Student: The target is nucleoside 2-deoxyribosyltransferase, with this sequence: MQTRVFLSGAIEDVHSNFKYSWRDEATALLDHRGFKAVNPMDYALEEEDCEPKEIVDKNLFLQKSCDIILVEYRLLYRAYIGTDFEMTWAHLNNQPVIVWAHQDLQHRIYLKFLATKLADTLEEAVEYISNTYPSNK

The starting minibinder is: MEKTEEEKLREILAEFKEAAEKPTNINTPADVLAFAEEQLEKIDPDDPELANSAAAYIFVYLLRKFIIKEQ

Here is the predicted structure of the unmutated complex.
Amino acid sequence: MQTRVFLSGAIEDVHSNFKYSWRDEATALLDHRGFKAVNPMDYALEEEDCEPKEIVDKNLFLQKSCDIILVEYRLLYRAYIGTDFEMTWAHLNNQPVIVWAHQDLQHRIYLKFLATKLADTLEEAVEYISNTYPSNK
Amino acid sequence: MEKTEEEKLREILAEFKEAAEKPTNINTPADVLAFAEEQLEKIDPDDPELANSAAAYIFVYLLRKFIIKEQ
């Protein structure tokens, strides 16, 4: 079975390019290395048609189907609460947490606690995944 | 007079623990997130690092107590 990587990061209150472009790039990088990216944004979460609880439940269902979580953590003035929830779930359920974080955020004590790896670039994060975990299981 | 980030965190977590010991209706992961967000509303929006520190502790506590349970 192909190893699956959940894409977690800023979605609410950020520009479309910010949230889509890195996810598209991560998908391409992971695919090139034989991994399957699972991007929750591909699953048509229509916020106006769903209760907040249904959105959370759907995203967690997708995350549970994955072996690894790849996290975008770049915005200096964002608390990343939803992303923190997903990282905490992963930590408690033995999903490796690979975090692409801005260098100035890597001091946050709970990133150090939750993250299996803190990387400075998306390419570095994907390279770590590729070097550390099998692409098929 | 300004409290340290550590003192602020300790106070937030103390208030959280009191709230979590009251009867609660937390049954799903979404309930955990909603409860946590209610507690985190108290944090100054200009202090995301404090919010991050509190959130991670709160999520571990709530997930273990109400969702995962067998530990």

Tutor: All structures and binding outcomes here come from computational prediction rather than measurement.

Student: The first candidate is Phe59Leu. On helix 3, the binder's Phe59 rests against the target's Ile81, Asp84, Phe85 and Thr88. What happens?

Tutor: It is predicted to bind much worse, so Phe59 stays. Leucine keeps the other contacts but loses Ile81, suggesting that this patch needs the ring's breadth.

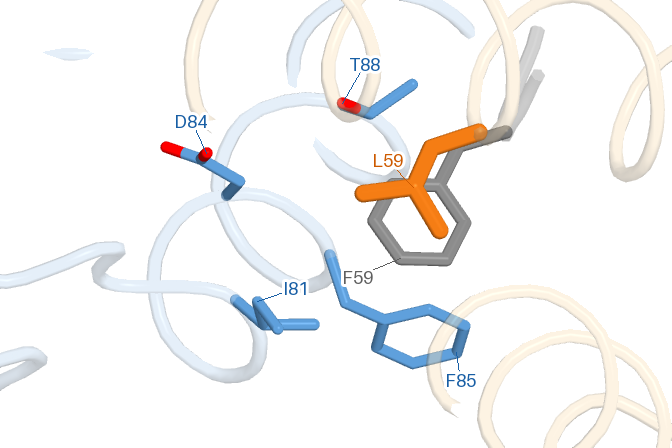
Phe59Leu beside Ile81, Asp84, Phe85 and Thr88, with the old side chain gray, the new one orange and target residues blue. Throughout, dashed lines are the polar contacts of just the one model drawn; the discussion ignores those that don't recur across predictions.

Student: What about Ile67Leu? Farther along helix 3, Ile67 just grazes the target's Trp89.

Tutor: That is expected to hurt, and is dropped. Leucine has no lasting hold on the target, and the binder's Leu33 loses contact with the target's Val56 and Phe85. Why a peripheral swap has that reach is unclear.

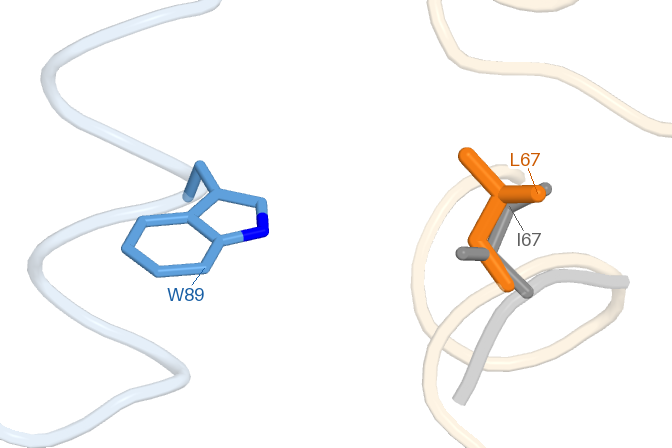
Ile67Leu near the target's Trp89.

Student: On helix 2, the binder's Pro29 leans on the target's Leu60. How does Pro29Trp fare?

Tutor: The model makes it far less likely to bind, so proline remains. Tryptophan adds the target's Phe85 and Trp89, but the binder's Leu63 loses Trp89 and its Ile68 loses Leu92. The big ring may crowd helix 3 away.

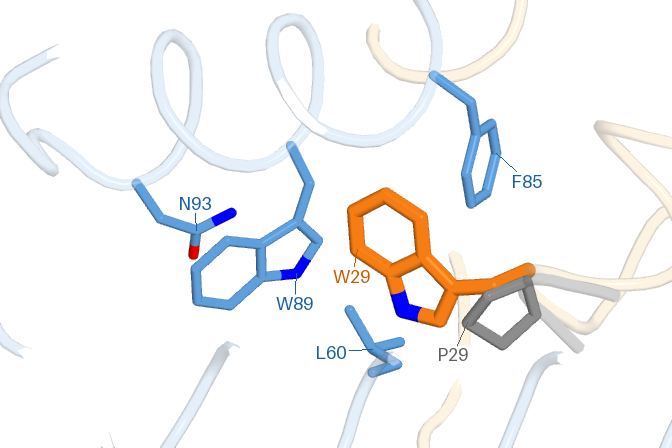
Pro29Trp with the target's Leu60, Phe85, Trp89 and Asn93.

Student: And Ala56Ile? The binder's Ala56, on helix 3, touches the target's Tyr110.

Tutor: It is predicted to improve binding greatly, and becomes the best design so far. Isoleucine keeps Tyr110 and reaches the target's Asp84 and Leu114, probably filling space that alanine leaves empty. That apparently outweighs lost contacts, including those between the binder's Glu49 and the target's His107.

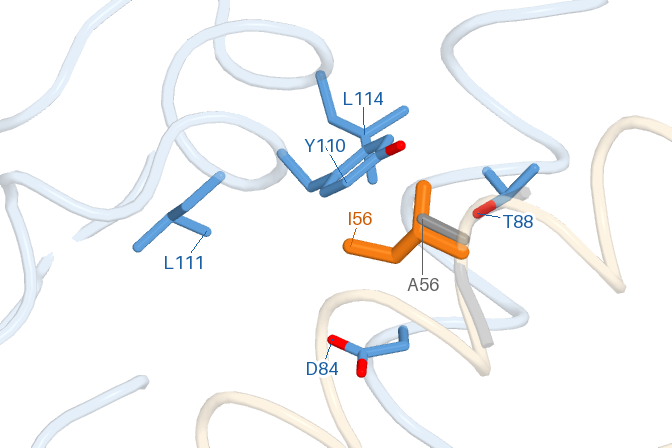
Ala56Ile among the target's Asp84, Tyr110 and Leu114.

Student: With Ile56 in place, what does Ser53Trp do? The binder's Ser53 also lies against Tyr110.

Tutor: It is predicted to be very harmful, and is set aside. The binder docks differently, with tryptophan against the target's Arg108, Ile109 and Tyr110. The original arrangement probably lacks room for it.

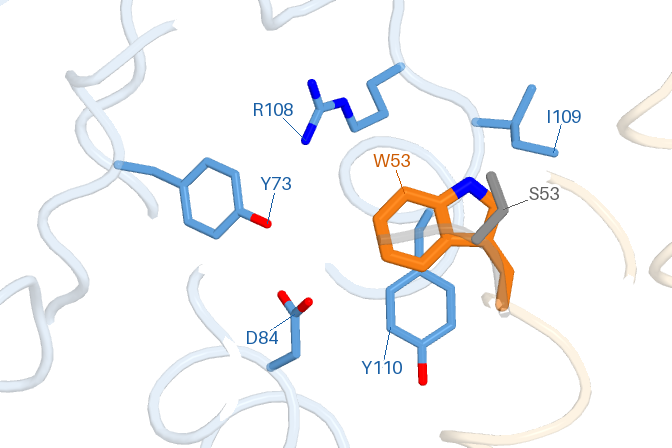
Ser53Trp near the target's Arg108, Ile109 and Tyr110.

Student: Next is Val32Lys, on helix 2, where valine meets the target's Phe85.

Tutor: Expect it to hurt badly; valine stays. The model cannot place this binder with confidence, so the new contacts are unknown. A charge beside a nonpolar ring, or disturbed packing within the binder, could be responsible.

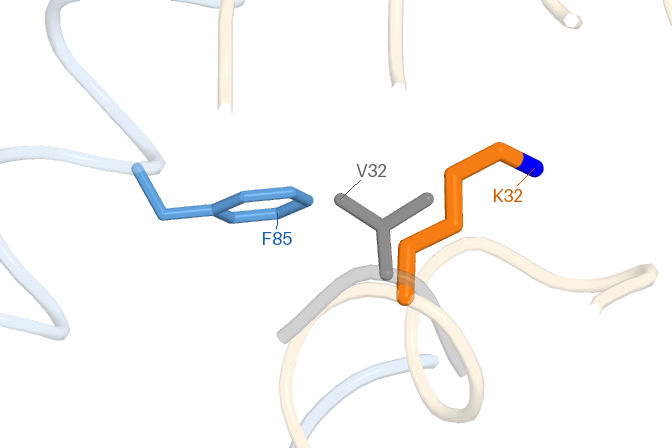
Val32Lys and the target's Phe85.

Student: What if Ile67, with its light touch on Trp89, is shortened by Ile67Ala?

Tutor: That is predicted to be harmless but no better, so it is not kept. Alanine makes no persistent contact, and polar contacts shift around the binder's Glu49 and Asn52. The Trp89 contact seems dispensable, so losing it hardly explains the leucine result.

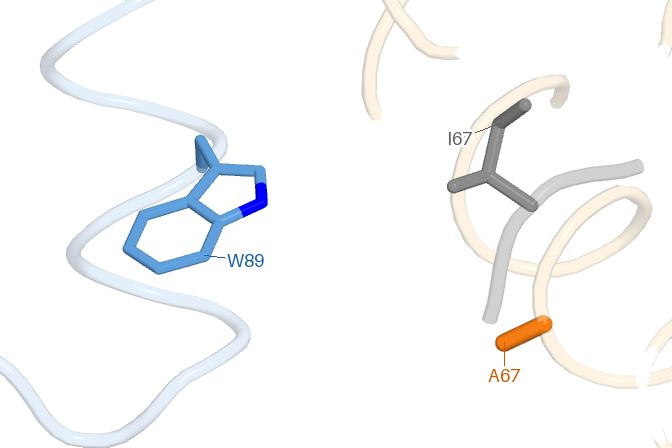
Ile67Ala near the target's Trp89.

Student: Early in helix 3, the binder's Glu49 lies along the target's Arg108. What does Glu49Lys change?

Tutor: Predicted binding is about the same, and glutamate stays. Lysine also lies along Arg108, despite the like charge. Perhaps this edge is exposed enough for flexible side chains to keep their charges apart.

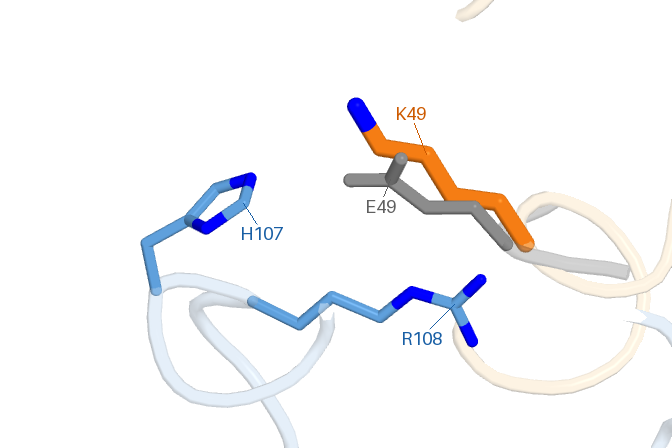
Glu49Lys beside the target's His107 and Arg108.

Student: How about Glu37His? On helix 2, Glu37 only brushes the target's Ile81.

Tutor: It is expected neither to help nor to hurt, and is left behind. Histidine makes no regular contact, so the position probably contributes little.

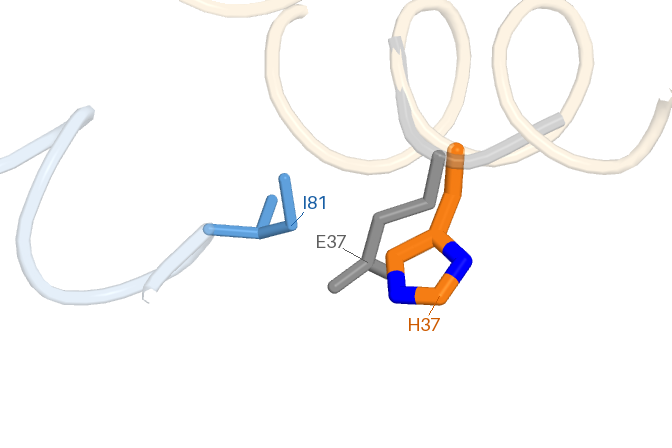
Glu37His near the target's Ile81.

Student: The binder's Asn52, on helix 3, hydrogen-bonds to the target's Tyr73 and Asp84. What about Asn52Thr?

Tutor: It is predicted to bind about as well, so asparagine remains. Threonine loses Tyr73 but still bonds to Asp84, and its hydroxyl may be enough for this polar site.

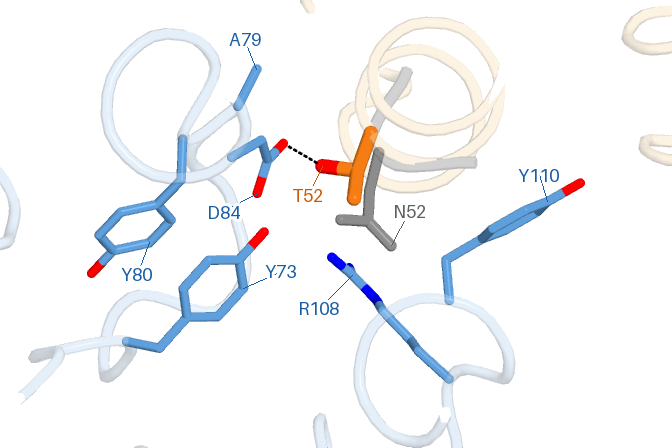
Asn52Thr with the target's Tyr73, Asp84 and neighbouring residues.

Student: And Asn52Val, replacing the same asparagine bonded to Tyr73 and Asp84?

Tutor: That is predicted to impair binding severely, and is discarded. The binder shifts to another orientation, with valine off the target. Valine resembles threonine in shape but has a methyl in place of the hydroxyl, which suggests that hydrogen bonding matters here.

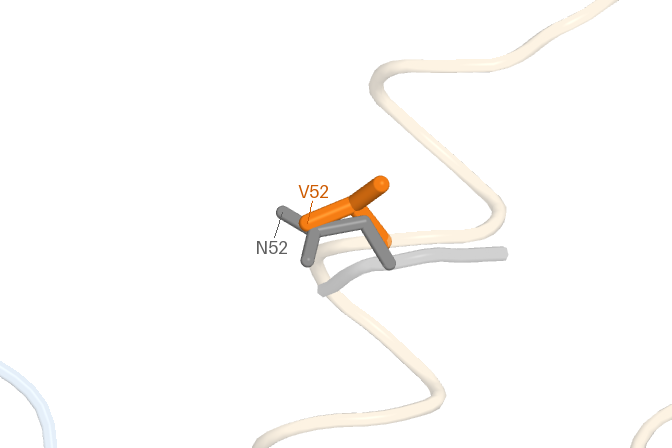
Asn52Val, with the old binder laid onto the new pose and no target residue close enough to draw.

Student: On helix 2, the binder's Leu40 sits against the target's Ile81. How does Leu40Phe do?

Tutor: It is less likely to bind, by the model, so leucine stays. Phenylalanine still touches only Ile81. The contacts don't explain the decline, though the rigid ring may fit less comfortably.

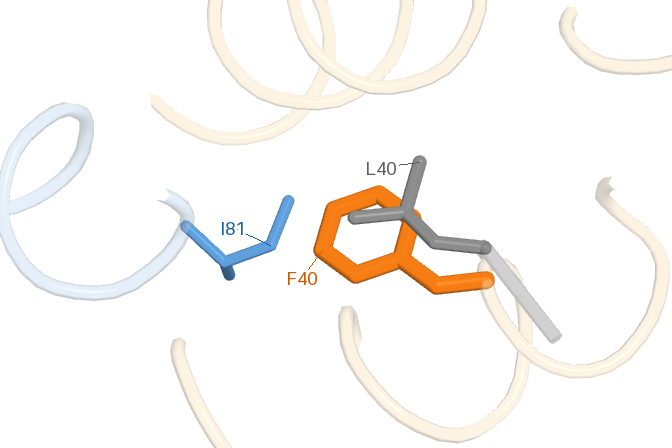
Leu40Phe against the target's Ile81.

Student: What about Ile56Glu? The binder's Ile56 contacts the target's Asp84, Tyr110 and Leu114.

Tutor: The mutation is predicted to be harmful, and isoleucine is retained. Glutamate keeps those neighbours and forms a salt bridge with the target's Arg108, but brings its negative charge close to Asp84. Repulsion and the cost of burying a charge probably outweigh the bridge.

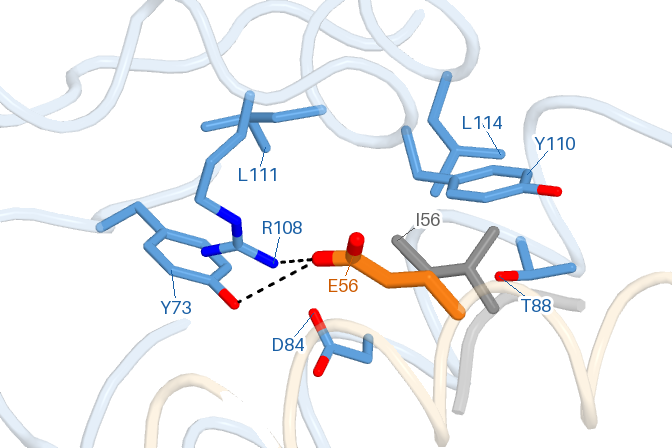
Ile56Glu among the target's Asp84, Arg108, Tyr110 and Leu114.

Student: Then Leu33Phe, on helix 2? In the best design so far, Leu33 touches the target's Phe85.

Tutor: It is expected to help, and joins Ile56 in the best design so far. The ring covers the target's Val56, Ile81, Gly82 and Phe85, plausibly using the room above the tiny glycine. Polar contacts change too: the binder's Glu49 gains a salt bridge to Arg108 and a hydrogen bond to Tyr110, while its Asn52 trades Asp84 for the backbone of the target's Arg78.

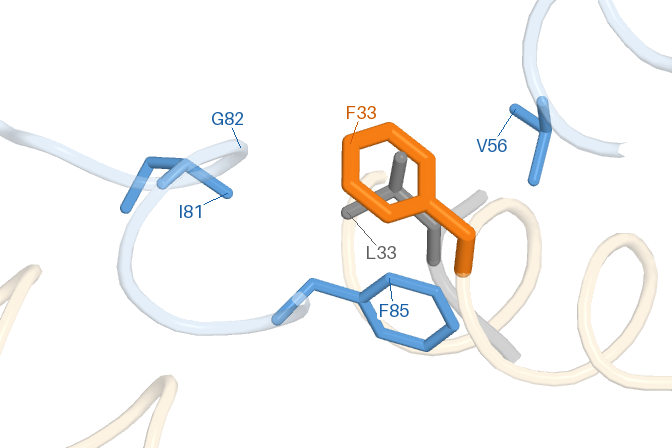
Leu33Phe against the target's Val56, Ile81, Gly82 and Phe85.

Student: Building on that, what does Val60Asn do? The binder's Val60, on helix 3, rests on the target's Thr88.

Tutor: Binding is predicted to be essentially unchanged, so valine stays. Asparagine only skims the target's Thr88, Leu92 and Phe113. Close nonpolar contact seems unnecessary at this spot.

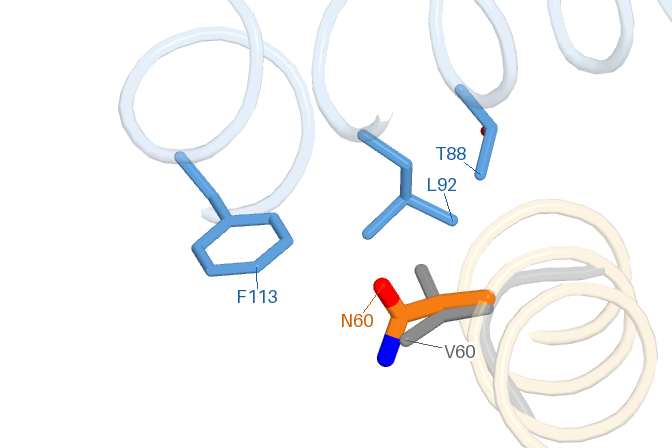
Val60Asn near the target's Thr88, Leu92 and Phe113.

Student: The binder's Glu49 now has that salt bridge to Arg108 and hydrogen bond to Tyr110. What about Glu49Asp?

Tutor: The swap is predicted to be harmless, without a gain, and is not adopted. Aspartate keeps both interactions despite being shorter. Together with the earlier lysine, this suggests a forgiving position.

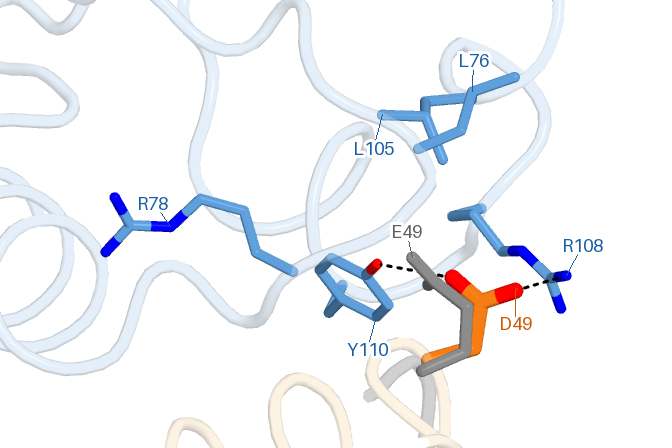
Glu49Asp with the target's Arg108, Tyr110 and nearby residues.

Student: And Asn25Asp? Asn25 lies in a binder loop, without regular target contact.

Tutor: By the model, it is about as likely to bind, and asparagine stays. The binder's Pro29 picks up the target's Trp89, but the aspartate itself stays clear, probably leaving its charge in water.

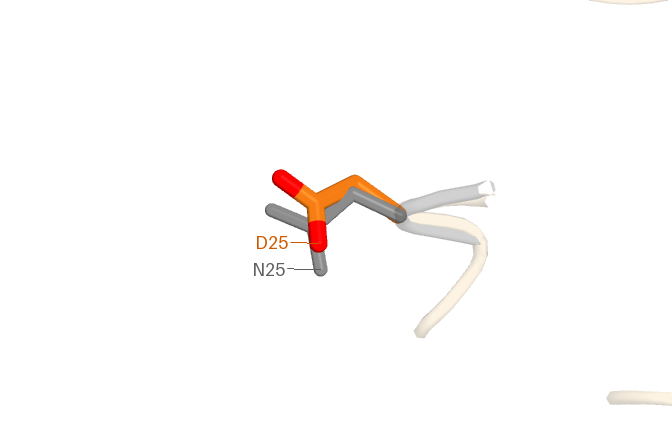
Asn25Asp, with no target residue close enough to draw.

Student: How does Tyr57Phe fare? Tyr57, on helix 3, has no consistent contact with the target.

Tutor: No real change in binding is expected, so tyrosine is kept. Phenylalanine does not engage the target either, and the hydroxyl appears unimportant.

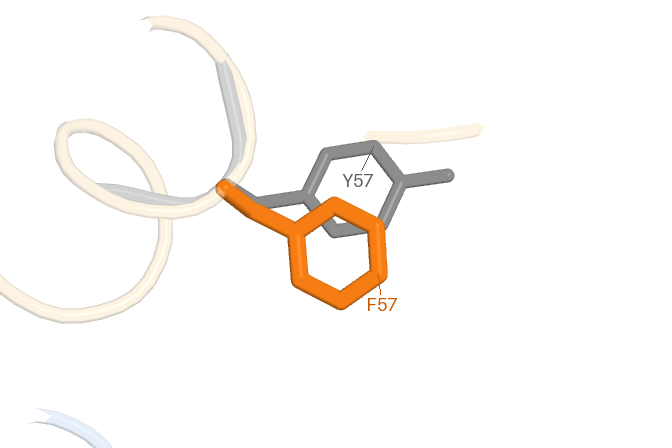
Tyr57Phe, with no target residue near enough to show.

Student: Which design comes out best overall?

Tutor: The one combining Ala56Ile and Leu33Phe. It is predicted to bind far better than the start, with a confidently modelled interface: MEKTEEEKLREILAEFKEAAEKPTNINTPADVFAFAEEQLEKIDPDDPELANSAAIYIFVYLLRKFIIKEQ

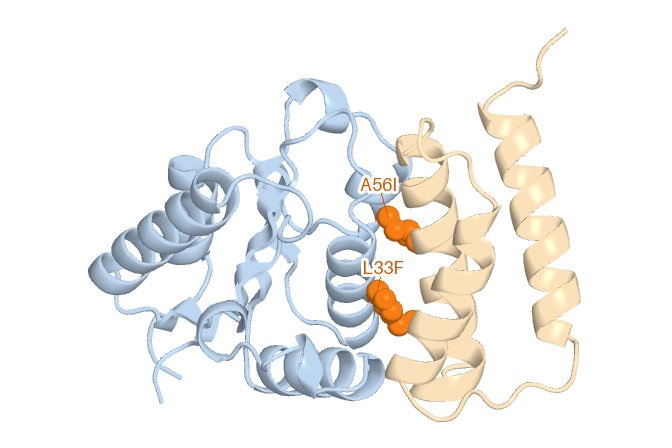
The final complex, with the target pale blue, the binder pale orange and the side chains that differ from the start as orange spheres.

Student: So what does this target want from a binder?

Tutor: The predictions favor well-fitted nonpolar side chains at the centre. The binder's Phe33 and Phe59 cover the target's helix around Ile81 and Phe85, and both do better than leucine. Ile56 fills the space by the target's Asp84, Tyr110 and Leu114 better than alanine or glutamate. Leu63 extends the contact toward the target's Trp89 and Leu92, though it is never varied.

Binder position 52 favors a hydrogen-bonding side chain, asparagine or threonine. In the final design, Asn52 bonds to the target's Tyr73 and the backbone of Arg78 and Tyr80. Binder positions 25, 37, 49, 57 and 60 tolerate the substitutions tried, while 67 accepts alanine but not leucine.

The predictions argue against tryptophan at binder positions 29 and 53, phenylalanine at 40, lysine at 32, valine at 52 and a negative charge at 56. Extra bulk is favored only where the target seems to have room for it.